Side-chain substitutions in a minibinder against a MerR-type helix-turn-helix protein

The target was an HTH merR-type domain-containing protein from a Deltaproteobacteria bacterium, possibly just one domain of it.

Target sequence: MSLKRELIHVSDLLNRASISRRTLGIYRKFGIVEPVMRERGRPLFAVEAVETIERITRLRNDLGVNIAGAQVILEMRRKIEDLQGSLKEVVEFVHENLGEELERCRNCEPKPPVPKPLYRPPQKG

The site included helical residues V10, S11, R21, R22, T23 and R28, loop residue S20, and a strand-and-loop stretch from R38 to P43. The binder had 89 residues.

Starting binder: DDDDYSPAELLAMLIEAGDAYINAGGNDKEAKDALAEALGDFTGDDPELSDKLYDSFEERMAKEETVASKKEAFIDAIDDFLKANPSLQ

This is the structural model for those sequences.
């Protein structure tokens, strides 16, 4: 069953995240946070938006970057997480299919020897 | 942080959102959402105040036939609302 998301109004979001309405407007313009639904047209945010805002605020404070810079950093972190997830999927795919390839190759003929190259790389000693 | 919006800025934003909503003939979902959001900003996310003001807008504008008269009705609704709710000024 899907998790029920807690939704909060703008004033709660501003209070919990300790930011101004003007700052929230900027974060929304940059796509950092957005309402997940509306109630009679009034935006409602997931409570998780508080943490997102706190993360960008810490980045701005710790690194002295502006909002645009903090957004780029968060986007890069998201891309890194996506790549790590894709790598995990590839590793799992190879692991599962390597087992199948090893079983298939149990009856494989030995590969013919690779001809020796005309030179060997220098060995440093 | 940054200075927050002044009451005058919130009022100007509400008027701009109302103008856009009326110019679009009330059928633009983006304009309607922007108006509702500006109402929330203007009333401090108080649902009772927001609903009262929004309902006053729709009631007054429904009696008007032109864009110009609907905009006047919209402004009149705000003015009456502020008189009834002086803490918002």
């Amino acid at each position: 069953m899907s998790l029920k998301r807690e939704l909060i109004h703008v004033s709660d979001l501003l209070n919990r995240a300790s930011i101004s309405r003007r700052t929230l407007g900027i974060y929304r313009k940059f796509g950092i946070v957005e309402p997940v639904m509306r109630e009679r047209g009034r935006p409602l945010f997931a409570v998780e938006a508080v943490e997102t805002i706190e993360r960008i605020t810490r980045l701005r404070n710790d690194l002295g970057v502006n909002i645009a810079g903090a957004q780029v950093i968060l986007e890069m972190r998201r891309k890194i997480e996506d790549l790590q997830g894709s790598l995990k999927e590839v590793v799992e795919f190879v692991h599962e299919n390597l087992g199948e390839e090893l079983e298939r190759c149990r009856n494989c003929e030995p590969k013919p020897p690779v001809p020796k190259p005309l030179y060997r790389p220098p060995q440093k000693g | 942080d940054d200075d927050d919006y002044s009451p005058a800025e919130l009022l100007a934003m509400l008027i701009e959102a109302g103008d856009a909503y009326i110019n679009a003939g009330g059928n633009d979902k983006e304009a309607k959402d922007a108006l509702a959001e500006a109402l929330g900003d203007f009333t401090g996310d108080d649902p009772e105040l927001s609903d009262k003001l929004y309902d006053s807008f729709e009631e007054r504008m429904a009696k008007e036939e032109t864009v110009a008269s609907k905009k006047e009705a919209f402004i009149d609704a705000i003015d009456d609302f502020l008189k009834a709710n002086p803490s918002l000024q």

All structures and binding effects here were computed, and none was measured. Each design was compared with the parent sequence, meaning the best one up to that point. Substitutions always refer to the binder.

Design 1. E37R appeared detrimental to predicted binding. In the binder's second helix, E37 had formed salt bridges with target R28 and R38 and rested against P43. With arginine there, the complex could not be placed reliably. A positive charge facing those arginines probably turned attraction into repulsion.

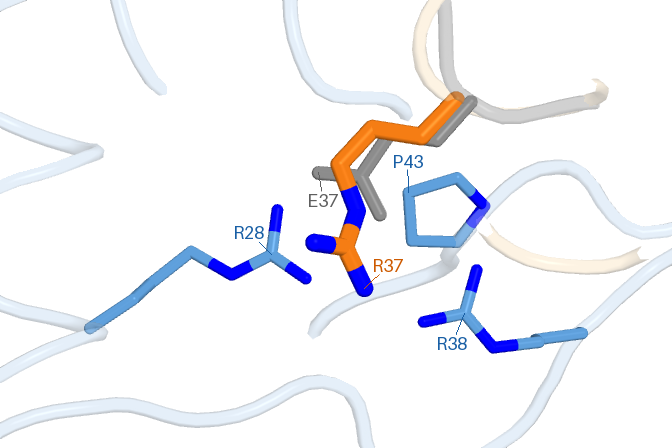
E37R laid onto the parent's pose near target R28, R38 and P43, with the old side chain gray, the new one orange and target residues blue. Here and below, any dashes link polar atoms that lie close in one sampled model; the text counts only contacts that most of the models share.

Design 2. With D4Q/Y54F, predicted binding suffered. D4, in the binder's N-terminal loop, had touched target S20 and hydrogen-bonded to the R21 backbone, while Y54 in the third helix had no consistent target contact. The variant gave no dependable binding geometry. Loss of the short, charged D4 was a plausible cause, but neither substitution was tested alone.

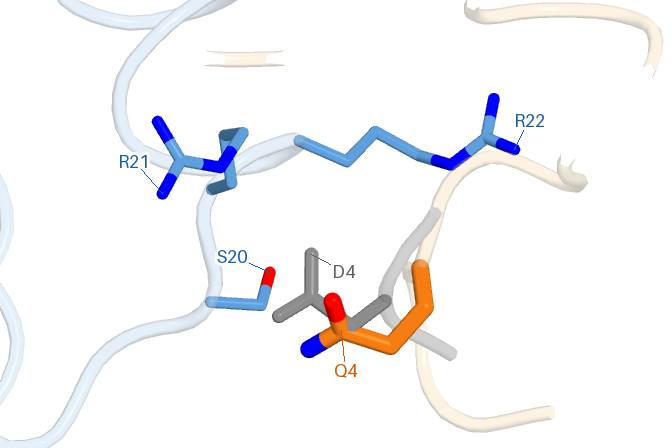
D4Q with target S20, R21 and R22.

Design 3. Under the S50E variant, interaction with the target was predicted to be essentially unaffected. S50, in the third helix, had only grazed target R42, whereas glutamate lay against it and formed a salt bridge. The cost of desolvating the charges may have offset their attraction. The starting sequence remained the parent.

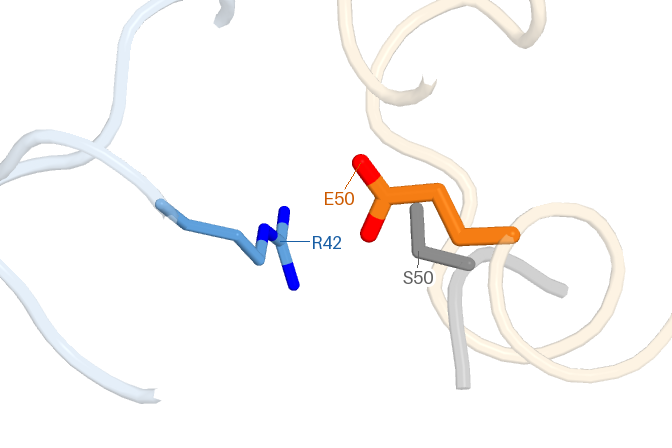
S50E with target R42.

Design 4. According to the structural model, Y5E decreased binding. Y5, in the N-terminal loop, had rested against target R21 and R22, and its replacement left the pose uncertain. Although glutamate complements arginine in charge, it lacks the flat ring that can lie along an arginine side chain, which may have mattered more here.

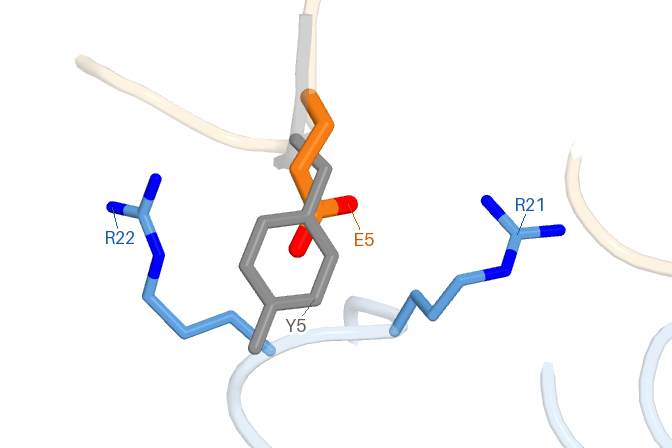
Y5E with target R21 and R22.

Design 5. E37D/G40F appeared highly beneficial to predicted binding. In the second helix, the shorter D37 kept the salt bridges to target R28 and R38 but gave up the P43 contact. G40 had made no lasting contact, and F40 now lay against target G41 and R42, plausibly filling unused space. Binder D4 also gained a hydrogen bond to the R22 backbone, and binder P47 met R42. This comparison could not divide the credit, and both substitutions entered the parent sequence.

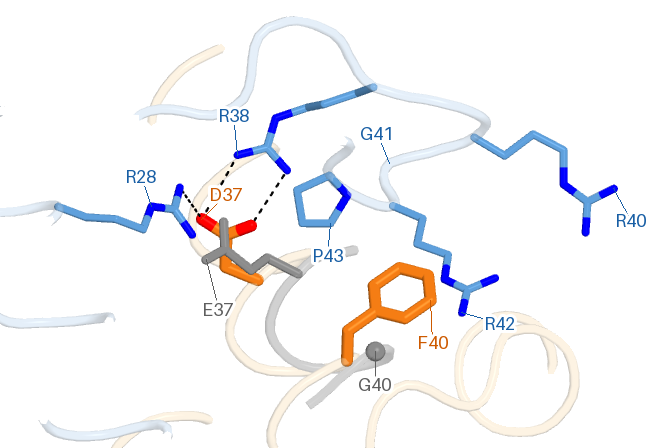
E37D/G40F with target R28, R38, R40, G41, R42 and P43.

Design 6. With D3E/D41E, computed binding suffered badly. In the N-terminal loop, position 3 lost its backbone hydrogen bond to target R22. In the second helix, E41 kept the contact and salt bridge that D41 had made with R21. Elsewhere, binder D45 gained a salt bridge to R21 but lost its hydrogen bonds to S11, and binder A36 left target G41. The charges were unchanged, so the longer side chains probably disturbed the fit, though either could have been responsible.

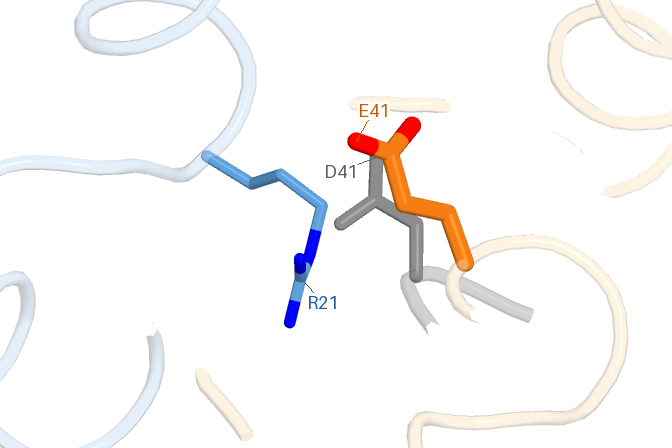
D41E with target R21.

Design 7. Under the E9S variant, the interaction was predicted to be strongly disfavoured. E9, in the first helix, had formed a salt bridge with target R22, and without it no convincing complex emerged. Serine is neutral and much shorter, so it presumably could not hold that arginine.

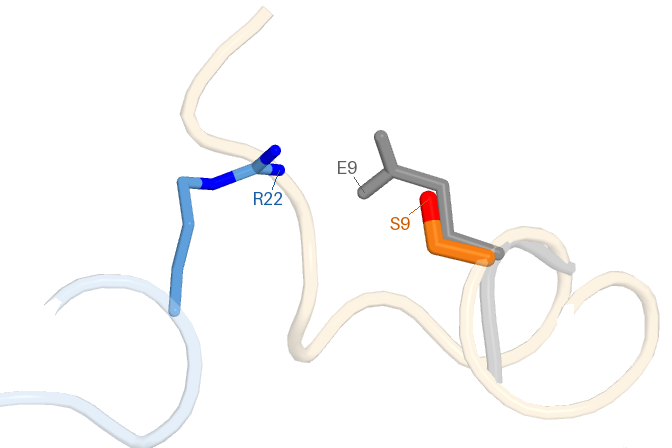
E9S laid onto the parent's pose beside target R22.

Design 8. According to the model, D3E/D45E greatly decreased binding. Besides the backbone bond from binder D3 to target R22, the parent had a network around D45, in the loop after the second helix. D45 touched target S11, hydrogen-bonded to its side chain and backbone, and held R42 through a salt bridge and a backbone hydrogen bond. The variant had no trustworthy pose. Extra length could have spoiled that network, but D3E was also present in design 6 and might have explained both losses.

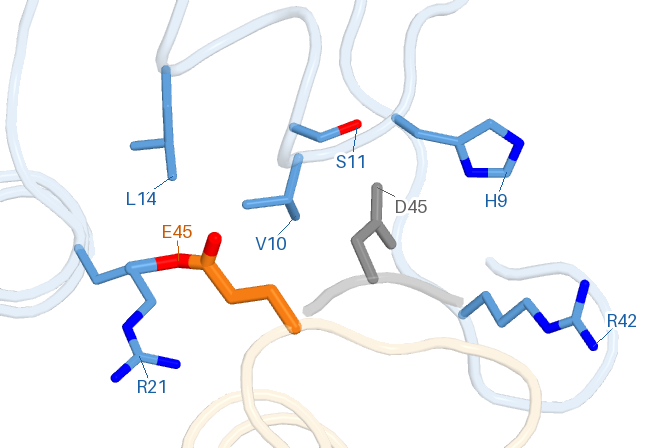
D45E with target H9, V10, S11, L14, R21 and R42.

Design 9. F40A appeared severely detrimental to predicted binding. The phenylalanine in the second helix had covered target G41 and R42, while alanine merely brushed P43. A new hydrogen bond from binder D45 to the V10 backbone did not compensate. Because D37 was still present, this suggested that the large ring had contributed substantially in design 5.

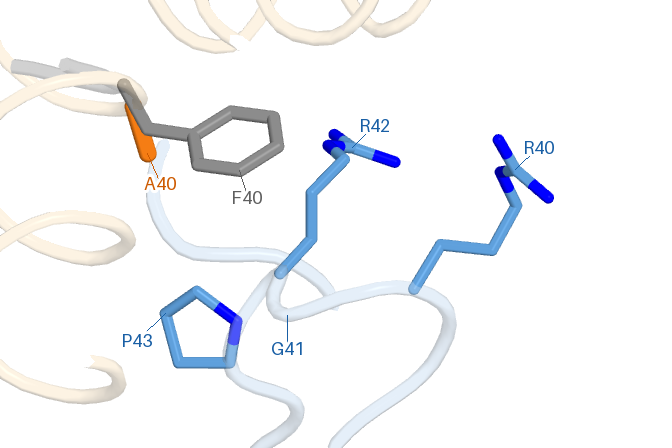
F40A with target R40, G41, R42 and P43.

Design 10. For D1L/Y5Q, modelled binding suffered heavily. At the binder's N-terminus, D1 had touched and hydrogen-bonded to target T23, and Y5 had lain against R21 and R22. The variant could not be positioned with confidence. Leucine has no side-chain hydrogen-bonding group and glutamine has no ring, so either change could have hurt.

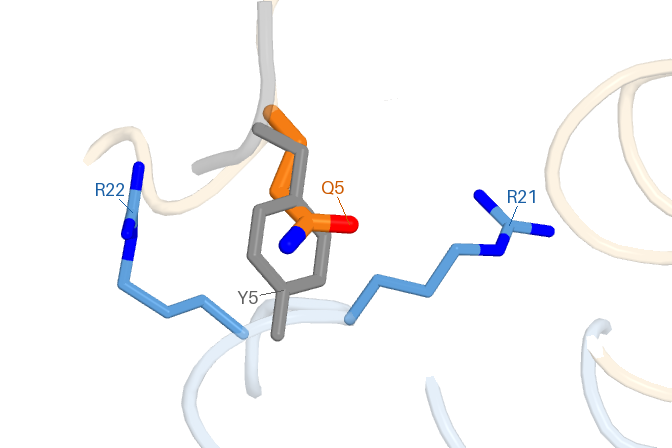
Y5Q laid onto the parent's pose near target R21 and R22.

Design 11. Under the D51Y variant, the interaction was predicted to be favoured. D51, in the third helix, had formed a salt bridge with target R40. Tyrosine instead lay against R40 and hydrogen-bonded to the E39 backbone. A broad ring with a polar tip apparently suited this spot better than a charge pair. D51Y was carried forward.

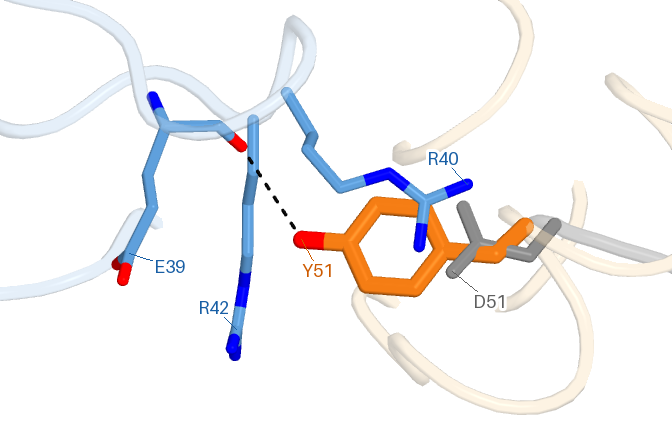
D51Y with target E39, R40 and R42.

Design 12. According to the structural model, A36Y increased binding. A36, in the second helix, had touched only target G41, and tyrosine extended that contact to R40. Glycine leaves the backbone accessible, so a ring could plausibly cover it and the neighbouring arginine together. A36Y joined the parent sequence.

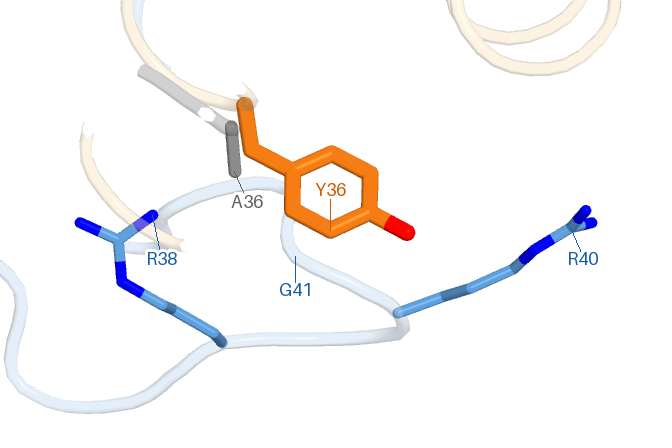
A36Y with target R38, R40 and G41.

Design 13. D2H appeared largely inconsequential for predicted binding. D2, in the N-terminal loop, had hydrogen-bonded to the side chain and backbone of target S20 and to T23. Histidine made no persistent contact, but binder D1 took over the S20 bonds and touched I19. The neighbouring aspartate seemed to cover the loss, and the parent kept D2.

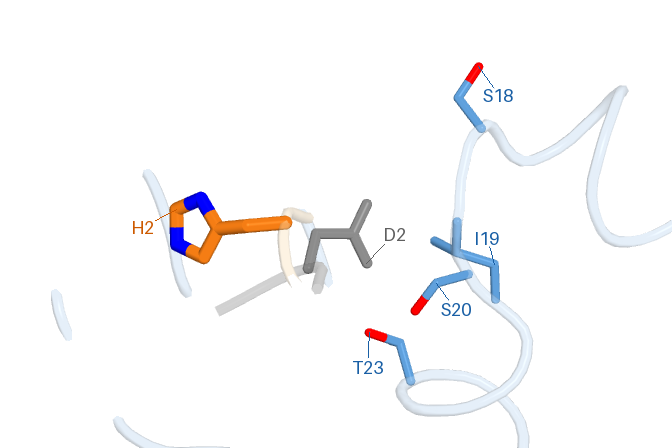
D2H with target S18, I19, S20 and T23.

Design 14. With D45Y, predicted binding suffered. Tyrosine in this loop touched target V10, S11, L14 and R21, but lost the aspartate's hydrogen bonds to S11 and its polar links to R42. New contacts from binder D3 to S20, and from D4 and D41 to R21, did not make up the difference. A compact polar network was apparently worth more here than broader surface contact.

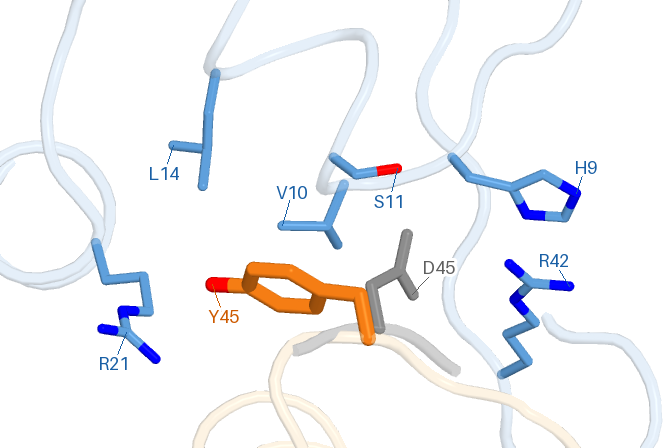
D45Y with target H9, V10, S11, L14, R21 and R42.

Design 15. Under the Y5A variant, the interaction was computed to be disfavoured. Where the loop tyrosine had lain against target R21 and R22, alanine only skimmed R22. Together with the glutamate and glutamine variants, this pointed to the tyrosine side chain itself being useful, probably through its ring.

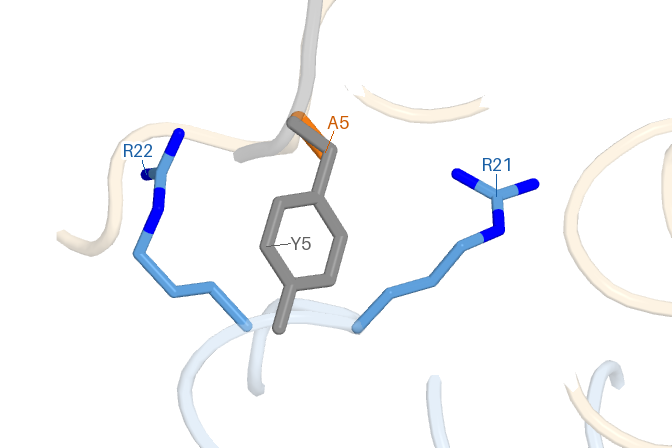
Y5A with target R21 and R22.

Design 16. According to the model, Y51F/D55L decreased binding. In the third helix, F51 stayed against target R40 but lost the hydrogen bonds that Y51 had made to the E39 and R40 backbone. L55 lost the salt bridge from D55 to R40 and found no stable replacement. Both changes removed polar contacts, and their shares of the loss could not be separated.

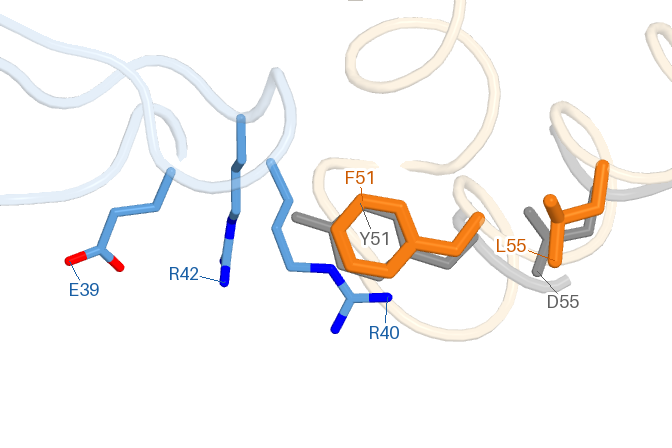
Y51F/D55L with target E39, R40 and R42.

The best sequence overall was design 12, carrying A36Y/E37D/G40F/D51Y. It had a confidently modelled interface and was predicted to bind far better than the starting binder.

Final binder: DDDDYSPAELLAMLIEAGDAYINAGGNDKEAKDALYDALFDFTGDDPELSYKLYDSFEERMAKEETVASKKEAFIDAIDDFLKANPSLQ

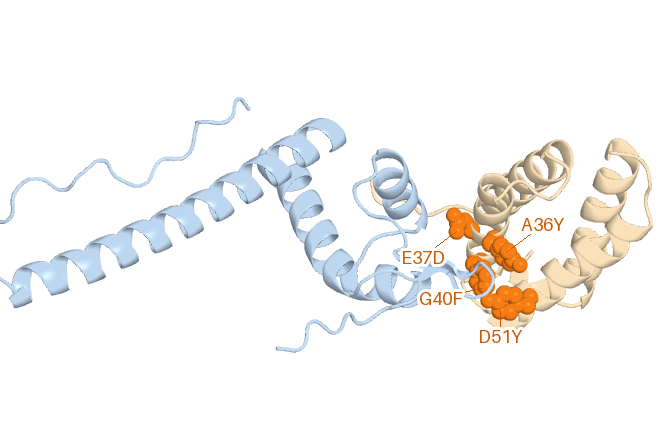
The final complex, with the target pale blue, the binder pale orange and side chains that differ from the start as orange spheres.

The predictions favoured a binder that met this arginine-rich surface with both acids and aromatic rings. Acids belonged at binder position 9 facing target R22, at 37 facing R28 and R38, and at 45, where aspartate linked S11 and R42. Binder D33, D41 and D55 added salt bridges to R38, R21 and R40, and the N-terminal aspartates hydrogen-bonded along S20 to T23, though their individual value was less certain. Rings were favoured at binder Y5 against target R21 and R22, and at Y36, F40 and Y51 around R40 to R42, with Y51 also reaching the target backbone.

The predictions argued against a positive charge at 37, a short neutral residue at 9, tyrosine at 45, and removal of the rings at 5 or 40. Lengthening aspartates to glutamate at 3, 41 and 45 also looked risky, although this was tested only in pairs. An extra salt bridge, as at position 50, was not in itself enough to improve predicted binding.